Designing a minibinder against an amidohydrolase family protein

The binder covers a stretch of strands, helices and loops, with both hydrophobic and charged side chains, on an amidohydrolase family protein from Gammaproteobacteria. All structures and binding effects described here are computed predictions, and none is measured.

Target sequence: GEWTALLGEIRTLDWQVEFERNASDLATLAPKLLDQGVKVVFDHFALPDPKLGIDDPGFQSVLKLGTTRNVWVKISAPYRNGAAGEAFAKQAYPLLRNAYGVDRLLWGSDWPHTQFESTQNYAKNRKFLDELVTDADERARVLASPRELFRF

Starting binder, 93 residues: GPVHLVRVDAPDADAIDDPDLAAAVRAAGRVLRVVPPDSARLRHDVDLVGDGLDVAYAVFARLDPARGTVSVRTQRGDRRRSLELPVKRYDLD

Backbone model:
Amino acid sequence: GEWTALLGEIRTLDWQVEFERNASDLATLAPKLLDQGVKVVFDHFALPDPKLGIDDPGFQSVLKLGTTRNVWVKISAPYRNGAAGEAFAKQAYPLLRNAYGVDRLLWGSDWPHTQFESTQNYAKNRKFLDELVTDADERARVLASPRELFRF
Amino acid sequence: GPVHLVRVDAPDADAIDDPDLAAAVRAAGRVLRVVPPDSARLRHDVDLVGDGLDVAYAVFARLDPARGTVSVRTQRGDRRRSLELPVKRYDLD
Repeated sequence: GEWTALLGEIRTLDWQVEFERNASDLATLAPKLLDQGVKVVFDHFALPDPKLGIDDPGFQSVLKLGTTRNVWVKISAPYRNGAAGEAFAKQAYPLLRNAYGVDRLLWGSDWPHTQFESTQNYAKNRKFLDELVTDADERARVLASPRELFRF
Repeated sequence: GPVHLVRVDAPDADAIDDPDLAAAVRAAGRVLRVVPPDSARLRHDVDLVGDGLDVAYAVFARLDPARGTVSVRTQRGDRRRSLELPVKRYDLD
């Protein structure tokens, strides 16, 4: 149908689809795109339910998608994962790194920090990356991944 | 339920004089972003991050029914550039 035709075009043009969606939605939607060979990006640690964090079944499903090698996860904007988002991010990073490898993780600043403009800026979020990814070689590879995926 | 996708409707990027901005427009044009059905809550964030520190771009897709545009922005050090571009929308079941 319409989905199949659009996804075919996206694959042929070597474009990608980016989701800013809850982990439960990603677990349902992403396989449809992946079955058609479309590259997929999940925003903000895949946005599990803040009450469940890494135990969210959708997040656990997202970890399994790392084996497809066609999914990238943005380790960005911990504040979008709730009040304890930084603590969650520190729990989630090693799981995502192990499931995806550093070559399938992306860092982004989340500019312009919509809805959080009064408390967030580029420098603050870049500093958090140093706290999250403490190994300098891992951090350098995560920072390099966007150039490869976005081809700039 | 229905799925709404938005991408930057990128014109010929070769006509853009600034190479960082041209690269950002090309990259942004390759990304279809899945957005919520309520266009009033539409937001965007796209980072074009190589080393992460000197280049940033963002795709701002605020769907005003009369306008439907997005701002693509780059920053390298103190050098800032931006371009307002239309968006193309796909609405799928």

Each mutant is made from, and compared with, the working design, meaning the best so far.

1. What does R7Y/R30K/D47Q do to the starting binder? The mutant scores far below it. Originally, binder R7 and R30 lie against target W15, R30 hydrogen-bonds to the target backbone at Q16 and F150, and binder D47 does so at D110. The mutant cannot be placed reliably on the target, and the loss cannot be assigned to any one mutation.

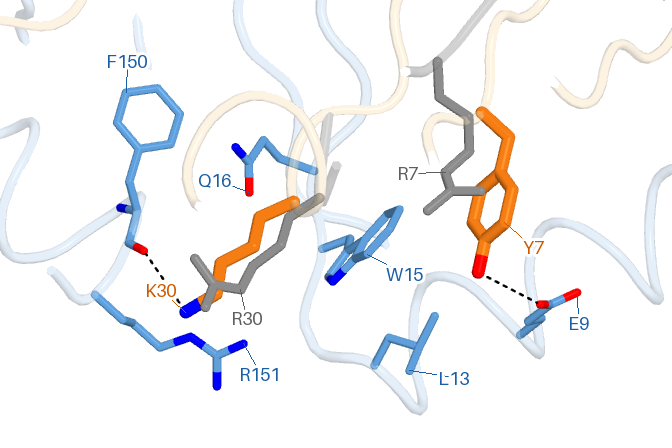
R30K and R7Y with target E9, L13, W15, Q16, F150 and R151, showing old side chains in gray, new ones in orange and target residues in blue. The close-ups each come from a single predicted structure, whose polar contacts are dashed; some don't hold up in repeat predictions, and the text doesn't count them.

2. How does L32N fare in the binder's second strand? It scores below the working design. Leucine rests on target I10 and W15 while its backbone pairs with Q16 and E18. Asparagine keeps that pairing and I10, trades W15 for V17, and adds a hydrogen bond to the Q16 backbone. That bond probably cannot repay the cost of putting a polar amide in a hydrophobic spot.

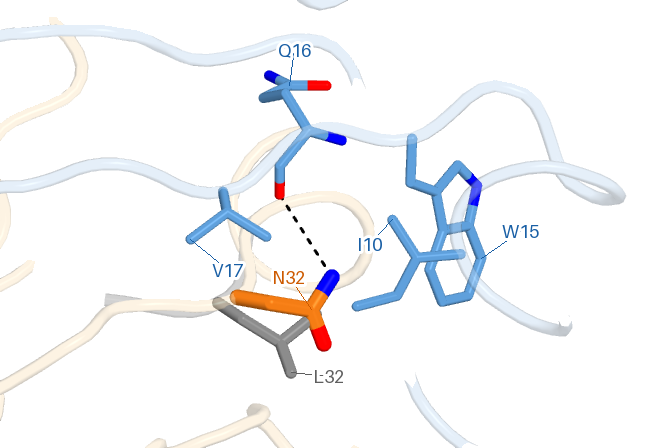
L32N with target I10, W15, Q16 and V17.

3. What comes of L48R/Y90R/D93E? It scores far below the working design, with no dependable binding position. Before the change, binder L48 sits against target F150 and F152, binder Y90 against target L6, and binder D93 makes a backbone hydrogen bond with target W3. Putting charges at hydrophobic contacts is a plausible cause, though the mutations are not separated.

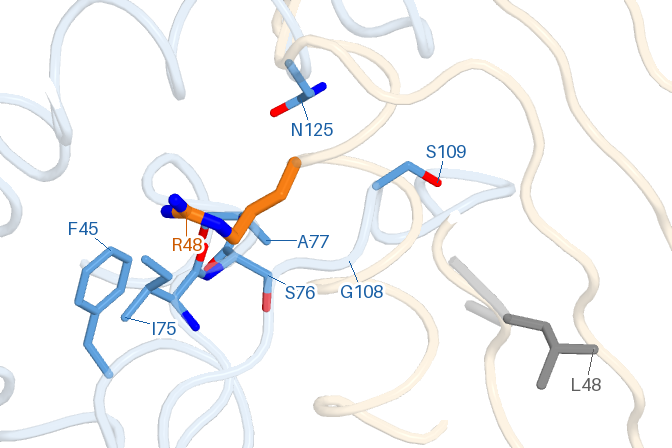
L48R laid onto the earlier design's pose, with target residues including F45, I75, G108 and S109.

4. Where does A27R/L32Q/L53A land? Far below the working design. Binder A27 had touched target F150 and binder L32 had covered target I10 and W15, while binder L53 had no lasting contact. No convincing complex is predicted. Another polar amide at position 32 echoes L32N, but the other mutations may contribute.

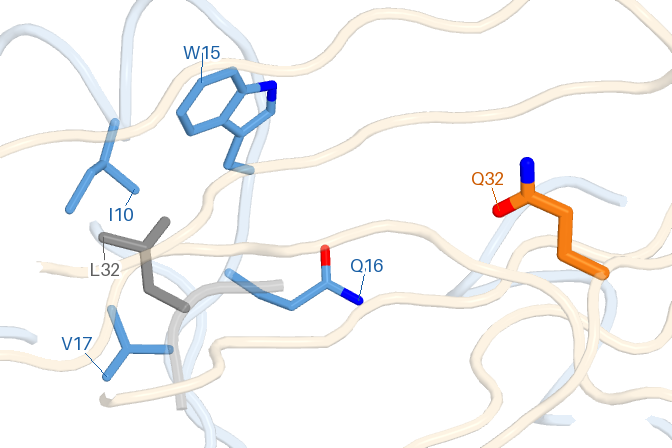
L32Q laid onto the earlier design's pose, with target I10, W15, Q16 and V17.

5. What happens with R7F alone, in the first strand? The mutant scores far below the working design. Arginine lies against target W15, whereas with phenylalanine the binder's placement becomes uncertain. Together with the R7Y mutant, this suggests that an aromatic ring cannot replace a flexible cation, which can interact with the face of a tryptophan.

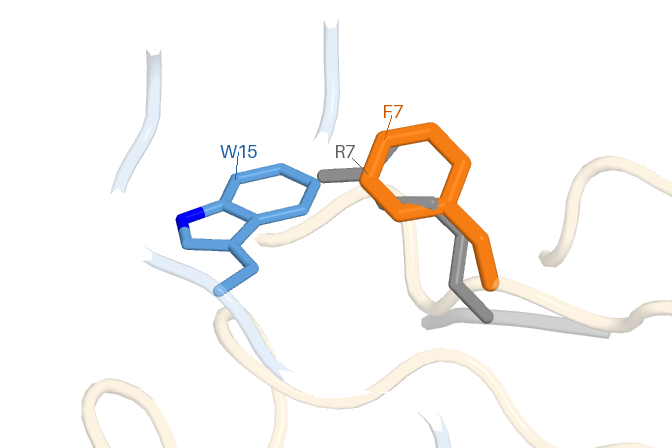
R7F with target W15.

6. How does reversing a loop charge with R43D turn out? It scores above the working design and takes its place. Arginine forms a salt bridge with target E20 but also sits near the positive target R80. Aspartate instead rests against target T114. Elsewhere, binder R7 gains a salt bridge to target E9 and binder A23 and R26 reach target F152, while binder L92 leaves target L6. Relief of repulsion and these shifts may outweigh the lost bridge.

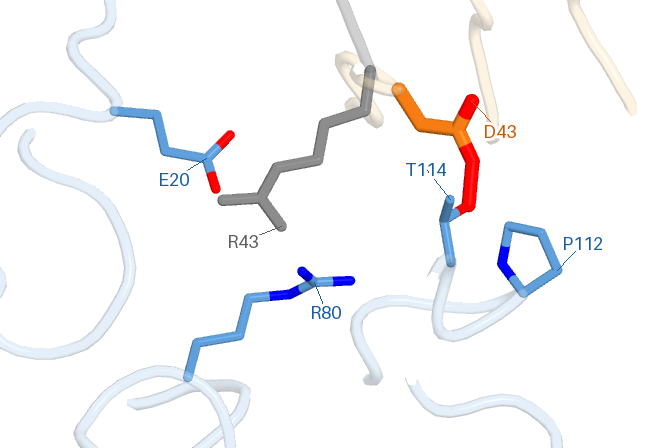
R43D with target E20, R80, P112 and T114.

7. With R43D carried forward, what does V31W/D45R/L92W do? It scores far below the working design. Binder V31 contacts target Q16, E18 and F150, but W31 finds no stable partner. Binder R45 turns repulsion from target D110 into a salt bridge, yet approaches target R80. Binder W92 keeps target W3 and reaches L29, K32 and L33. Lost packing or new repulsion could be responsible, despite the attractive additions.

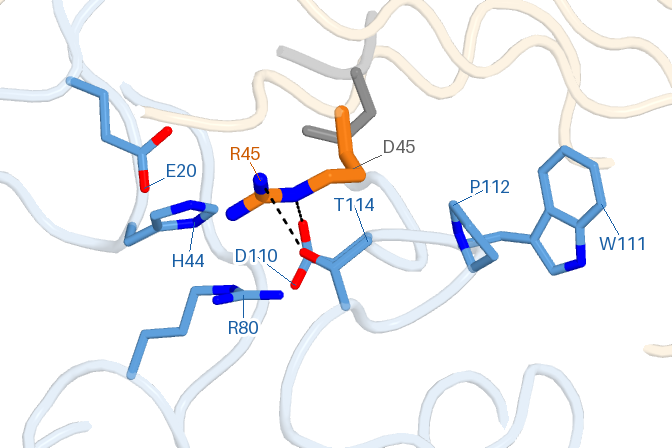
D45R with target residues including E20, R80, D110 and W111.

8. Does V49A make a difference? It scores about level with the working design and is not kept. In this binder loop, alanine still meets target W107, as valine does, and also touches Y122. Valine's extra bulk appears dispensable.

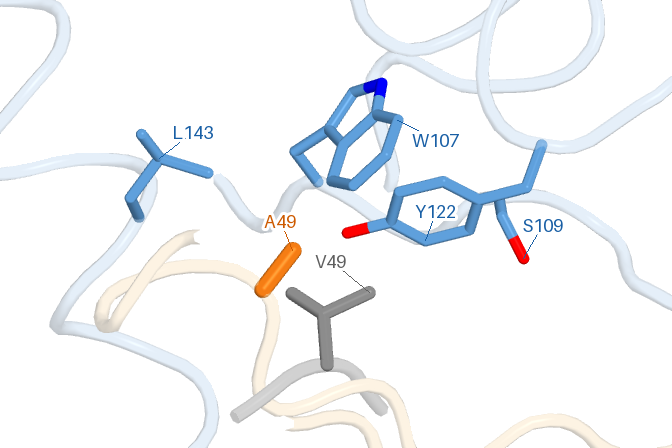
V49A with target W107, S109, Y122 and L143.

9. What about V31Y by itself? The mutant scores far below the working design. Tyrosine retains target E18 and F150 and adds a hydrogen bond to E18, but gives up Q16. Binder R30 also loses its hydrogen bond to the target R151 backbone. These modest changes do not fully explain the drop, although this and the V31W mutant suggest that large rings fit poorly beside the paired strands.

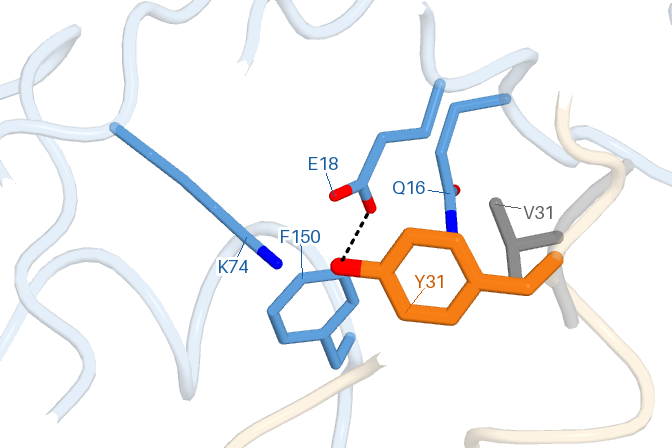
V31Y with target Q16, E18, K74 and F150.

10. How does the binder's first helix respond to A27V? The mutant scores about even with the working design, which stays. Both alanine and valine lie against target F150 and F152, so the added hydrophobic bulk finds no new partner and seems to bring no net benefit.

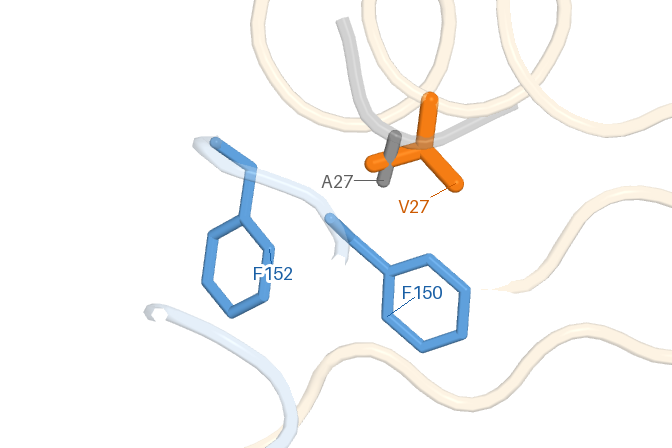
A27V with target F150 and F152.

11. What is the effect of R73E/L92I/D93G? There is little change, and the working design stands. Binder position 73 touches target W111 with either charge. Binder I92 keeps target E2 and W3 and adds L6, while binder G93 loses the backbone hydrogen bond to target W3. These positions look tolerant, though gains and losses could cancel.

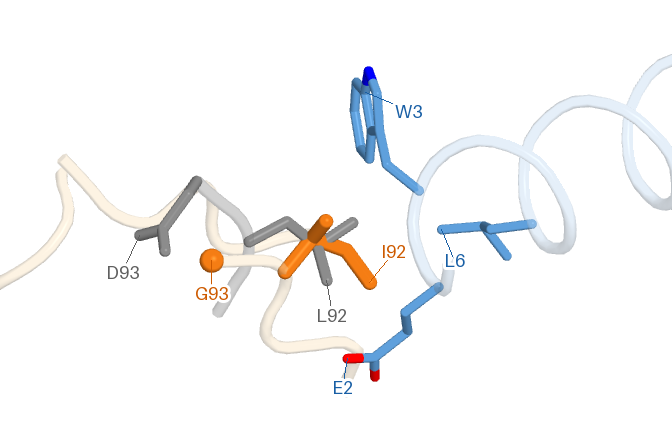
L92I and D93G with target E2, W3 and L6.

12. How does A23E/D47Q/D51M compare? It scores below the working design. Binder D47 forms a salt bridge with target K74 and a hydrogen bond to the D110 backbone, whereas glutamine only grazes target G108 and S109. Binder D51 pairs with target R147, which methionine merely brushes. Binder position 23 stays on target F152. Losing the salt bridges is a likely cause, but no mutation is isolated.

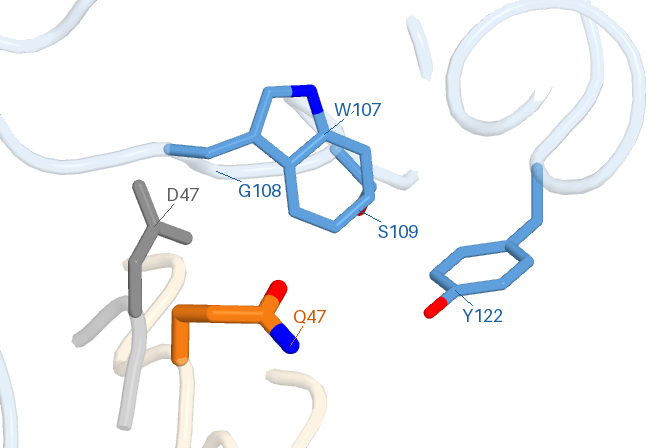
D47Q with target W107, G108, S109 and Y122, with the old binder laid onto the new pose.

13. What does D93V do at the binder's C-terminus? It scores on a par with the working design and is not adopted. The backbone hydrogen bond to target W3 gives way to a glancing contact. As with the D93G mutant, that bond seems to matter little.

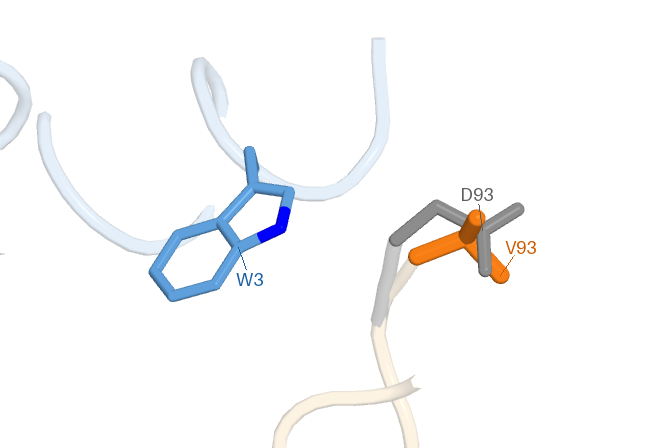
D93V with target W3.

14. Where does F60L, in the fourth strand, leave the binder? It scores about the same, so F60 stays. Phenylalanine leans on target W111 and P112, while leucine makes no persistent contact. This aromatic packing apparently adds little to predicted binding.

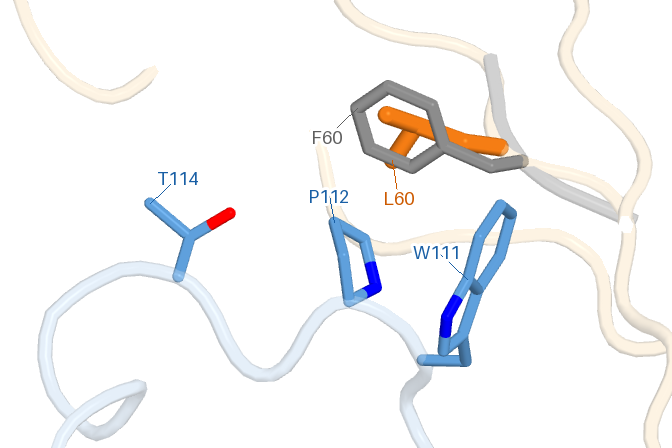
F60L with target W111, P112 and T114.

15. What follows from V3D/V31T/L42V? The mutant scores above the working design and replaces it. Binder position 3 exchanges packing against target W3 for a salt bridge with R21. Binder T31 gives up target E18 and F150 but stays on Q16 and hydrogen-bonds to it, as suits a valine-sized residue with a hydroxyl. Binder position 42 has no regular contact before or after, and binder L5 gains target L6 and V17. The new polar pairings may explain the gain, but the credit belongs to the set.

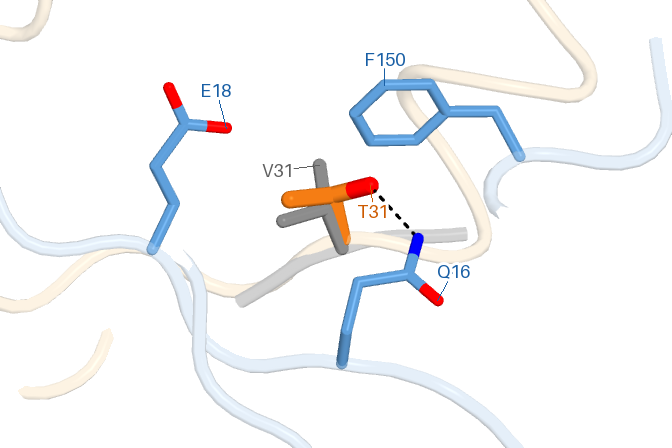
V31T with target Q16, E18 and F150.

The best design overall carries V3D/V31T/L42V/R43D. It scores above the starting binder, and its interface is predicted with confidence.

Final sequence: GPDHLVRVDAPDADAIDDPDLAAAVRAAGRTLRVVPPDSARVDHDVDLVGDGLDVAYAVFARLDPARGTVSVRTQRGDRRRSLELPVKRYDLD

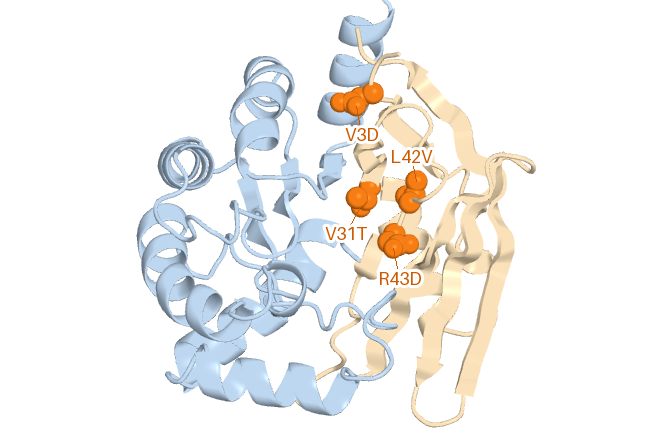
The whole final complex, with the target in pale blue, the binder in pale orange and side chains that differ from the start as orange spheres.

The predictions favor a binder whose residues 30 to 34 pair backbone to backbone with target Q16 and E18. Along this stretch, they favor a hydrophobic leucine at 32 against target I10 and W15, and a small branched residue, valine or threonine, at 31. Binder R33, never varied, forms salt bridges with target E18, E20 and D43.

Around that core, the preferred binder residues are arginine at 7, beside target W15 and E9, and aspartate over arginine at 43. Support for aspartates at binder positions 3, 47 and 51, and for leucine at 48 against target F152, comes only from combined mutations. Binder positions 27, 49, 60 and 93 tolerate the single changes tried.

The predictions argue against aromatic rings at binder positions 7 and 31 and a polar amide at 32. Less certainly, they also argue against arginine where the binder's small or hydrophobic side chains meet target L6, F150 and F152.